# Minibinder design against the ribonuclease P protein component

The target is the ribonuclease P protein component from Acidobacteriota.

Target sequence: MSLPGVGGRDGNASERSPFPPRLRLTSRRQYQAVYKNGRRTGTMSFTMFGLPNDQGGPRLGITVTRKVGNAVRRNRIKRLFREIFRQNLHQFDAALDLVINAHRGIDTDQFRALESEFLITFRRLARGTRN

Starting binder: EDEFEEEIEELLNAKSNDEFPDRAEDLVEKFLKEKYGLDVEDNFEAAQELMYELFRNVSEDEGDDEFVEAFLKILA

Computed backbone of the complex, before any changes:
Amino acid sequence: MSLPGVGGRDGNASERSPFPPRLRLTSRRQYQAVYKNGRRTGTMSFTMFGLPNDQGGPRLGITVTRKVGNAVRRNRIKRLFREIFRQNLHQFDAALDLVINAHRGIDTDQFRALESEFLITFRRLARGTRN
Amino acid sequence: EDEFEEEIEELLNAKSNDEFPDRAEDLVEKFLKEKYGLDVEDNFEAAQELMYELFRNVSEDEGDDEFVEAFLKILA
């Protein structure tokens, strides 16, 4: 169930499924709810939508269309956002359903810059949900 | 005959979270080009906003064809 502080990404039986269903949005209905009722804010690299949930923690959905790039690039973008999310789970202190829409010009070689943008954007949305 | 009918049907029948956004983008691109002569490349923000409206108002299990029909009446 939990990551017991071993920290080992290697040798963990869960490496084939990096995102269990409880951490991700899996249906169009879930995505639509976030687009329809969530708040949004963006950067040059992506737009983030956020909607409060009752799941006890954040969940992530990612949209990357064919106009953003070919299949290899789209999969790299998706892996990038999943890794940012996973590395920073302990910093997501609001229970938001998040949907990321990647922009065409996103630079996947800038992990740390994108990570910072992600965290800043999350915090903006989390502040707006405390009214 | 309605040149957007096929794109509308494909959008309403999208079955996955990857398939629906791509079909919505195709519809938006065709709409901008055919009705306004606008390329998405030069009108990225407008295309993005139209795609977000489709994302908000069309789902796999509602058949929000009422919204899509209204949107496409503007196209007509």
């Amino acid at each position: 169930m939990s990551l017991p502080g071993v920290g080992g990404r290697d040798g963990n039986a869960s490496e084939r499924s990096p995102f269990p269903p409880r951490l991700r949005l899996t249906s169009r209905r879930q995505y639509q709810a976030v687009y329809k009722n969530g708040r949004r804010t963006g950067t040059m690299s992506f737009t983030m939508f956020g909607l409060p949930n009752d799941q006890g923690g954040p969940r992530l959905g990612i949209t990357v269309t064919r106009k953003v790039g070919n299949a290899v690039r789209r999969n790299r973008i998706k892996r990038l956002f999943r890794e940012i999310f996973r590395q920073n789970l302990h910093q997501f202190d609001a229970a938001l359903d998040l949907v990321i829409n990647a922009h065409r010009g996103i630079d996947t070689d800038q992990f740390r810059a994108l990570e910072s943008e992600f965290l800043i954007t999350f915090r903006r949305l989390a502040r707006g949900t405390r009214n | 005959e309605d040149e957007f009918e096929e794109e509308i049907e494909e959008l309403l029948n999208a079955k996955s979270n990857d398939e629906f956004p791509d079909r919505a983008e195709d519809l938006v691109e065709k709409f901008l080009k055919e009705k306004y002569g606008l390329d998405v490349e030069d009108n990225f923000e407008a295309a993005q906003e139209l795609m977000y409206e489709l994302f908000r108002n069309v789902s796999e299990d509602e058949g929000d064809d009422e919204f899509v029909e209204a949107f496409l009446k503007i196209l007509a």

All structures and rankings here are computed predictions, and no affinity has been measured.

Step 1. With aspartate in place of the binder's loop residue Glu60, the design ranks lower than the start, which remains the working design. Glu60 lies against target Arg28 and forms a salt bridge with it. Aspartate keeps the charge but is one carbon shorter, so it may reach less well. The variant has no reliable modelled pose in which to check this.

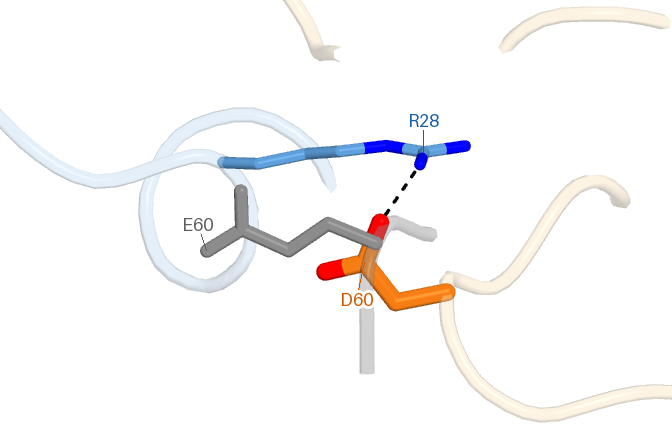
Aspartate in place of Glu60 beside target Arg28, with the old side chain gray, the new one orange and the target blue. These views use one predicted model apiece and draw its polar contacts as dashes; the discussion ignores those that don't recur across predictions.

Step 2. Proline in place of Asn17 and glycine in place of Glu60 make a poorer predicted binder. Asn17, in a loop, hydrogen-bonds to the backbone of target Thr26 and Arg28 and rests against Arg28 and Tyr31. Proline's side chain cannot form those bonds, and glycine cannot form the Glu60 salt bridge. Either loss may matter, but the new contacts are uncertain.

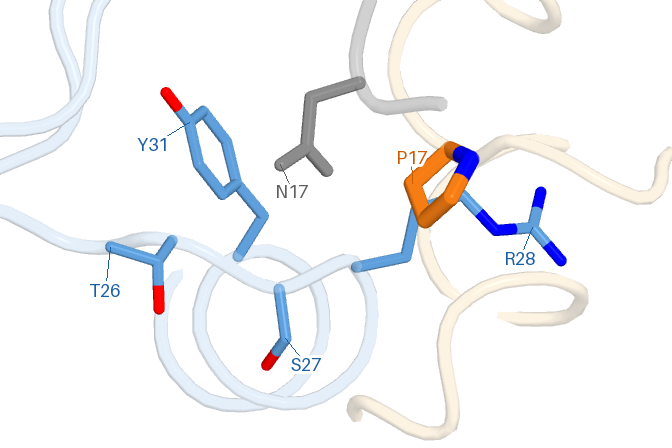
Proline in place of Asn17, overlaid on the earlier pose, with target Thr26, Ser27, Arg28 and Tyr31.

Step 3. Threonine in place of Glu49, isoleucine in place of Leu50 and alanine in place of Val58 are together predicted to be harmful. Glu49, on the binder's third helix, pairs with target Arg40, while Leu50 has no lasting target contact and Val58 only grazes target Gln32. The lost charge pair is the likeliest cause, though it is not isolated.

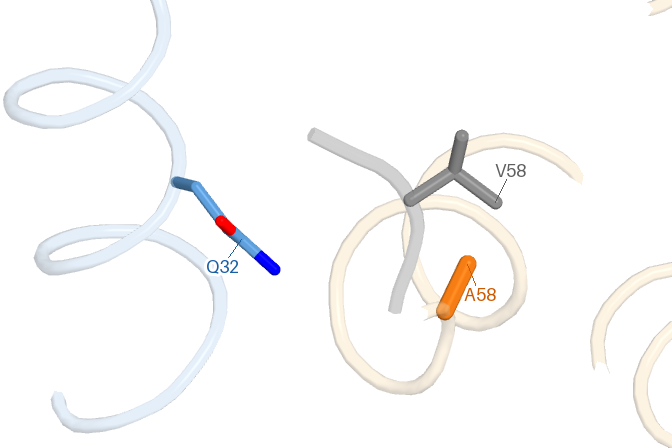
Alanine in place of Val58, overlaid on the earlier pose, with target Gln32.

Step 4. Tyrosine in place of Gln48 ranks lower. This third-helix glutamine hydrogen-bonds to target His103. The bulkier ring may fit poorly with the rest of the helix as it stands, but the variant cannot be placed with confidence, so its contacts offer no explanation.

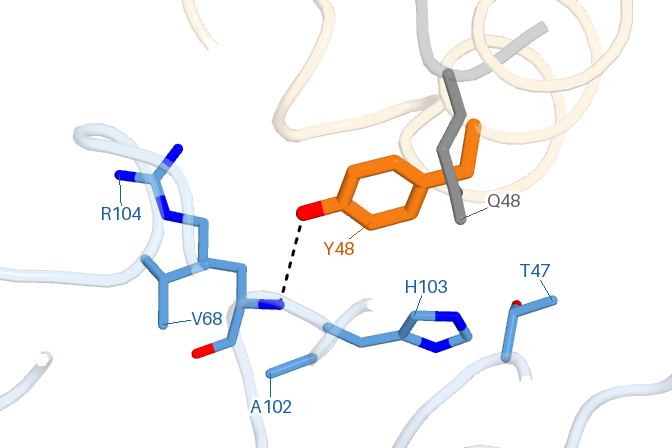
Tyrosine in place of Gln48, with target Thr47, Val68, Ala102, His103 and Arg104.

Step 5. Glutamine in place of each of Asn17, Glu41 and Glu49 gives a poorer predicted binder. The amide that bonds to the target backbone becomes longer, and the acids that pair with target Arg104 and Arg40, respectively, become neutral. Giving up negative charge plausibly costs attraction to such a basic surface.

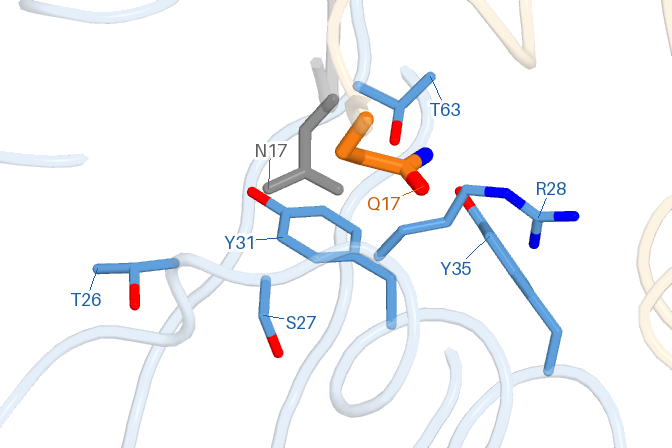
Glutamine in place of Asn17, with target residues including Thr26, Arg28 and Tyr31.

Step 6. Alanine in place of Asp22, arginine in place of Glu49 and tyrosine in place of Phe55 lower the ranking. Asp22, on the second helix, holds target Arg66 by both a salt bridge and a hydrogen bond to its backbone, neither of which a methyl group can make. The new arginine could repel target Arg40, and tyrosine adds a hydroxyl to a ring that meets target Tyr35. Any of these could contribute.

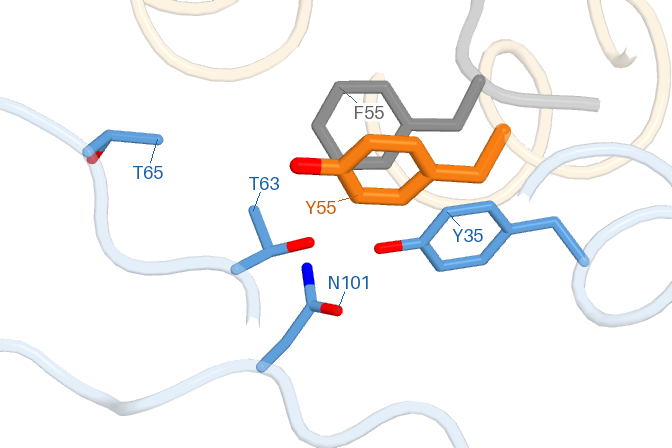
Tyrosine in place of Phe55, overlaid on the earlier pose, with target Tyr35, Thr63, Thr65 and Asn101.

Step 7. Asparagine in place of Glu49 is predicted to be harmful on its own. Shorter and uncharged, it cannot reproduce the salt bridge to target Arg40. This suggests that losing Glu49 also contributes to the results of steps 3, 5 and 6.

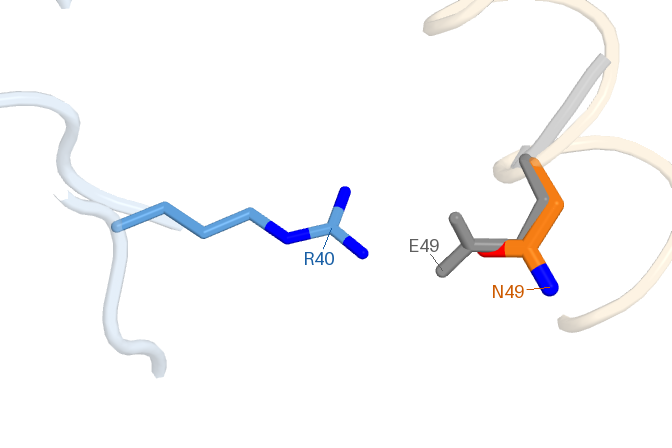
Asparagine in place of Glu49, with target Arg40.

Step 8. With tyrosine in place of Arg56 and leucine in place of Glu62, the design ranks lower. Arg56, on the third helix, lies along target Tyr35 and Lys36, whereas the loop residue Glu62 has no regular partner on the target. A rigid ring may suit that spot less than a flexible chain, though the two substitutions cannot be separated.

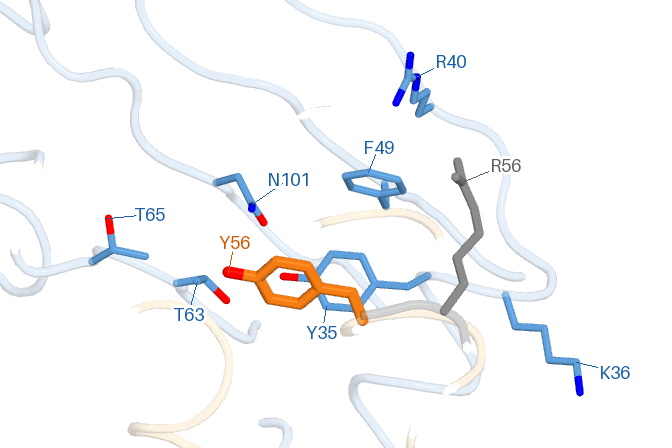
Tyrosine in place of Arg56, overlaid on the earlier pose, with target residues including Tyr35, Lys36 and Arg40.

Step 9. Lysine in place of Val40, aspartate in place of Glu49 and leucine in place of Arg56 yield a poorer predicted binder. Aspartate may fall short of target Arg40, and branched leucine may sit awkwardly against target Tyr35 and Lys36. Val40 makes no consistent target contact, but lysine adds positive charge that a basic target could disfavor.

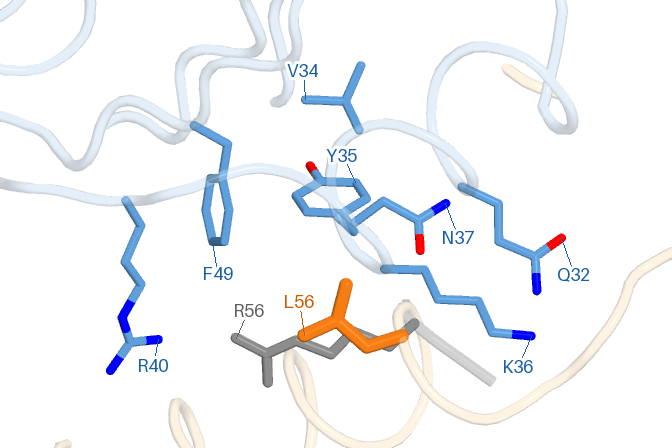
Leucine in place of Arg56, overlaid on the earlier pose, with target residues including Gln32, Tyr35 and Lys36.

Step 10. Methionine in place of Phe20, aspartate in place of Tyr52 and alanine in place of Glu60 are predicted to be harmful. Tyr52, on the third helix, covers target Arg40, Thr47, Phe49 and Asn101 and hydrogen-bonds to Thr47. A small acid probably leaves this patch of strands uncovered. The other two substitutions alter residues that touch target Arg28, so they may share the blame.

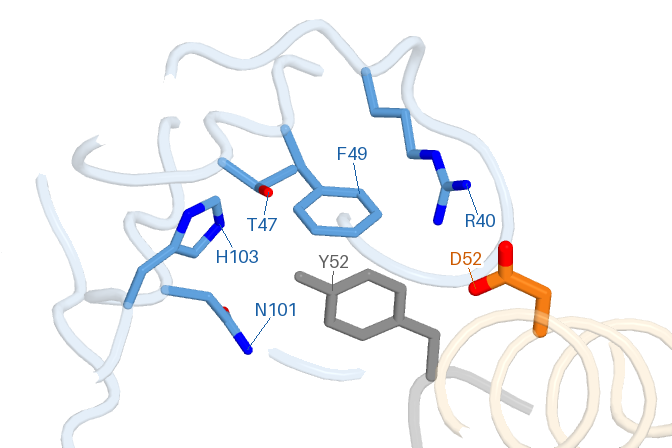
Aspartate in place of Tyr52, overlaid on the earlier pose, with target Arg40, Thr47, Phe49, Asn101 and His103.

Step 11. With tyrosine in place of Gln48, methionine in place of Phe55 and alanine in place of Arg56, the variant ranks higher and becomes the working design. Tyr48 leans on target His103, where glutamine made a hydrogen bond, and Met55 keeps the contact with target Tyr35. Ala56 still meets target Tyr35 and Lys36, and its backbone now bonds to target Gln32. The backbone of binder Val58 also gains a hydrogen bond to target Arg28. Since Tyr48 alone ranks lower, the context matters: less bulk at 55 and 56, and less positive charge near Lys36, may let the helix settle closer.

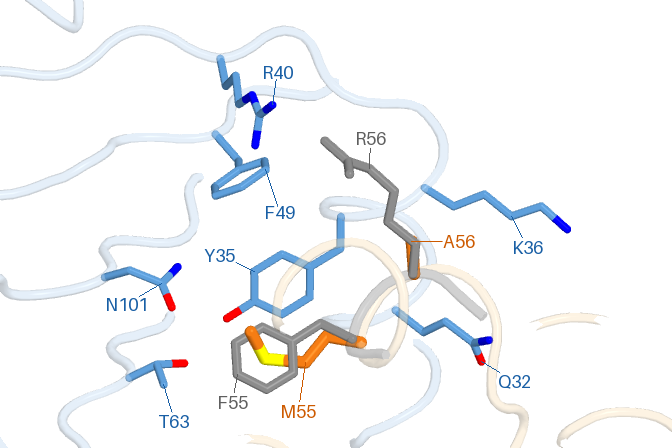
Alanine in place of Arg56 and methionine in place of Phe55, with target residues including Gln32, Tyr35 and Lys36.

Step 12. Tyrosine in place of Phe20 and proline in place of Glu29 send the ranking far below the working design. Both positions are in the second helix, where Phe20 touches target Arg28 and Glu29 pairs with target Lys67. Proline is the stronger suspect, because it removes the charge and tends to break helices, but neither substitution is tested alone.

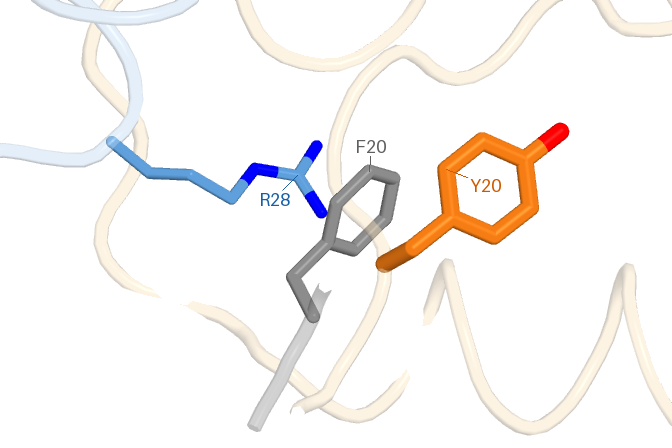
Tyrosine in place of Phe20, overlaid on the earlier pose, with target Arg28.

Step 13. Lysine in place of Asp18, glutamate in place of Ala56 and leucine in place of Asn57 make a much poorer predicted binder. Lysine reverses the charge that pairs with target Lys78. Glutamate may crowd the place where alanine meets target Gln32, Tyr35 and Lys36, despite its complementary charge. Asn57 only brushes Gln32 and Lys36, and without a dependable pose its part is unclear.

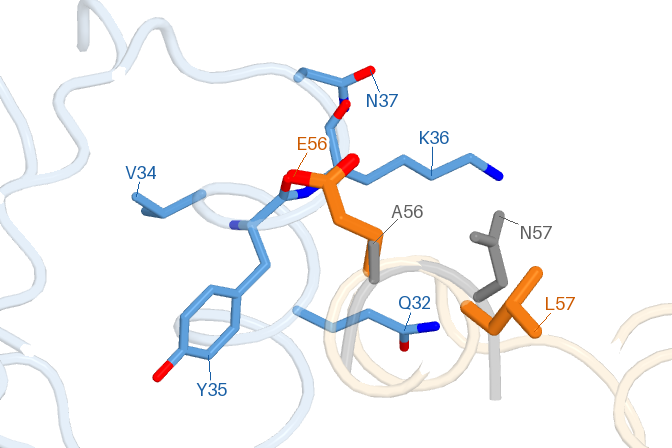
Glutamate in place of Ala56 and leucine in place of Asn57, overlaid on the earlier pose, with target residues including Gln32, Tyr35 and Lys36.

Step 14. Proline in place of Asn17 is predicted to be helpful and joins the working design. The hydrogen bonds to the backbone of target Thr26 and Arg28 give way to a ring nestled against target Ser27, Arg28 and Tyr31. That fit, perhaps with a stiffer loop, seems to outweigh the lost bonds here. In step 2 the same proline comes with Gly60 and the original third helix.

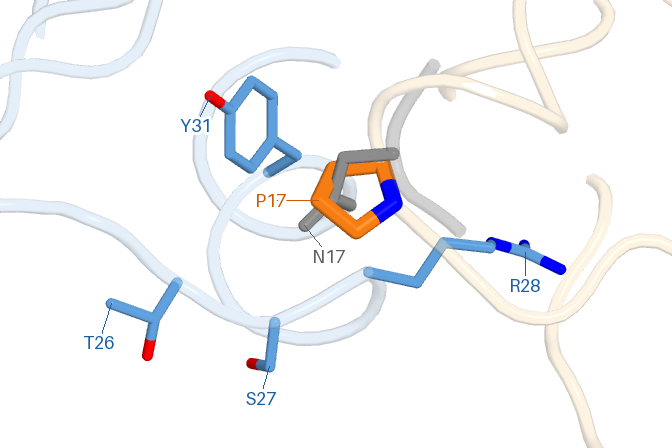
Proline in place of Asn17, with target Thr26, Ser27, Arg28 and Tyr31.

Step 15. With arginine in place of Ala14, methionine in place of Phe20 and glutamine in place of Glu41, the design ranks far lower. Ala14 skims target Arg28, so arginine there may be repelled, while methionine removes the ring that lies against the same residue. Glu41 pairs with target Lys67 in the working design, and glutamine lacks the charge to do so. The share of each is unknown.

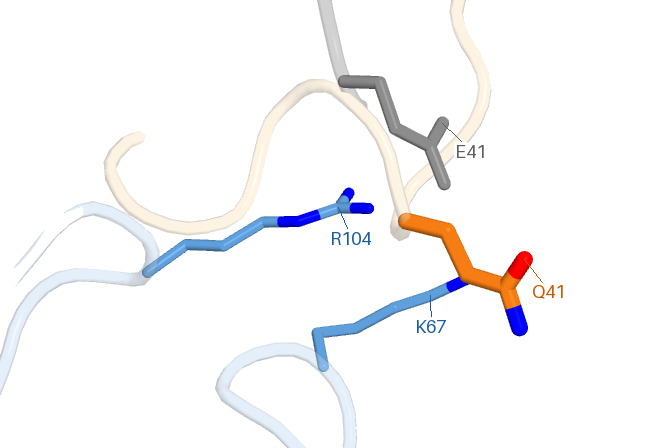
Glutamine in place of Glu41, overlaid on the earlier pose, with target Lys67 and Arg104.

Step 16. Glutamate in place of Asp18 and glycine in place of Glu60 give a better predicted binder, and both are kept. Glu18 loses the salt bridge to target Lys78 and finds no stable replacement, while Gly60 hardly reaches target Arg28. These contacts do not explain the gain. By this stage Glu60 touches Arg28 without a salt bridge, so it may be easier to give up than in the starting design.

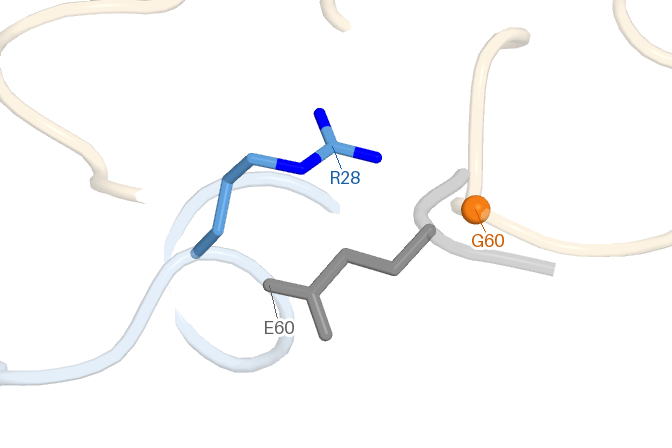
Glycine in place of Glu60, with target Arg28.

The design from step 16 is the best overall, carrying Pro17, Glu18, Tyr48, Met55, Ala56 and Gly60. It ranks far higher than the start, and its interface is predicted with confidence.

Final binder: EDEFEEEIEELLNAKSPEEFPDRAEDLVEKFLKEKYGLDVEDNFEAAYELMYELMANVSGDEGDDEFVEAFLKILA

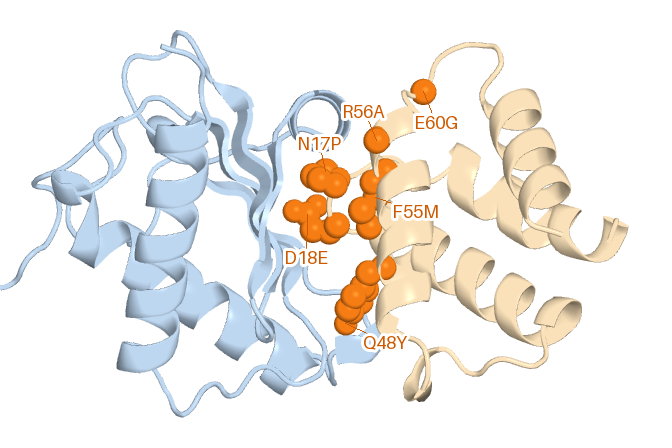
The final complex, with the target pale blue, the binder pale orange and the side chains that differ from the start as orange spheres.

The predictions favor an acidic binder face against this target's arginines and lysines. Binder Asp22 pairs with target Arg66, Glu29 and Glu41 with target Lys67, and Glu49 with target Arg40, while Glu25 hydrogen-bonds to target Thr65 and the Lys67 backbone. The evidence is firmest for Glu49, since every variant replacing it ranks lower, including a single substitution. The starting salt bridges from binder positions 18 and 60 appear dispensable in the final setting.

For packing, the predictions favor Tyr52 across the target's strands, with Pro17 and Phe20 against target Arg28 and Pro21 against target Thr63. They favor Tyr48, Met55 and Ala56 as a set: a ring at target His103, a flexible nonpolar chain at Tyr35 and a small residue beside Lys36. In that arrangement the binder backbone at 56, 58 and 59 bonds to target Gln32 and Arg28.

Mostly on the evidence of combined substitutions, the predictions argue against new positive charges, larger residues at binder position 56, proline at 29 and replacing Phe20 or Tyr52. A substitution that ranks lower once can still merit another try after the interface changes, as Tyr48, Pro17 and Gly60 show.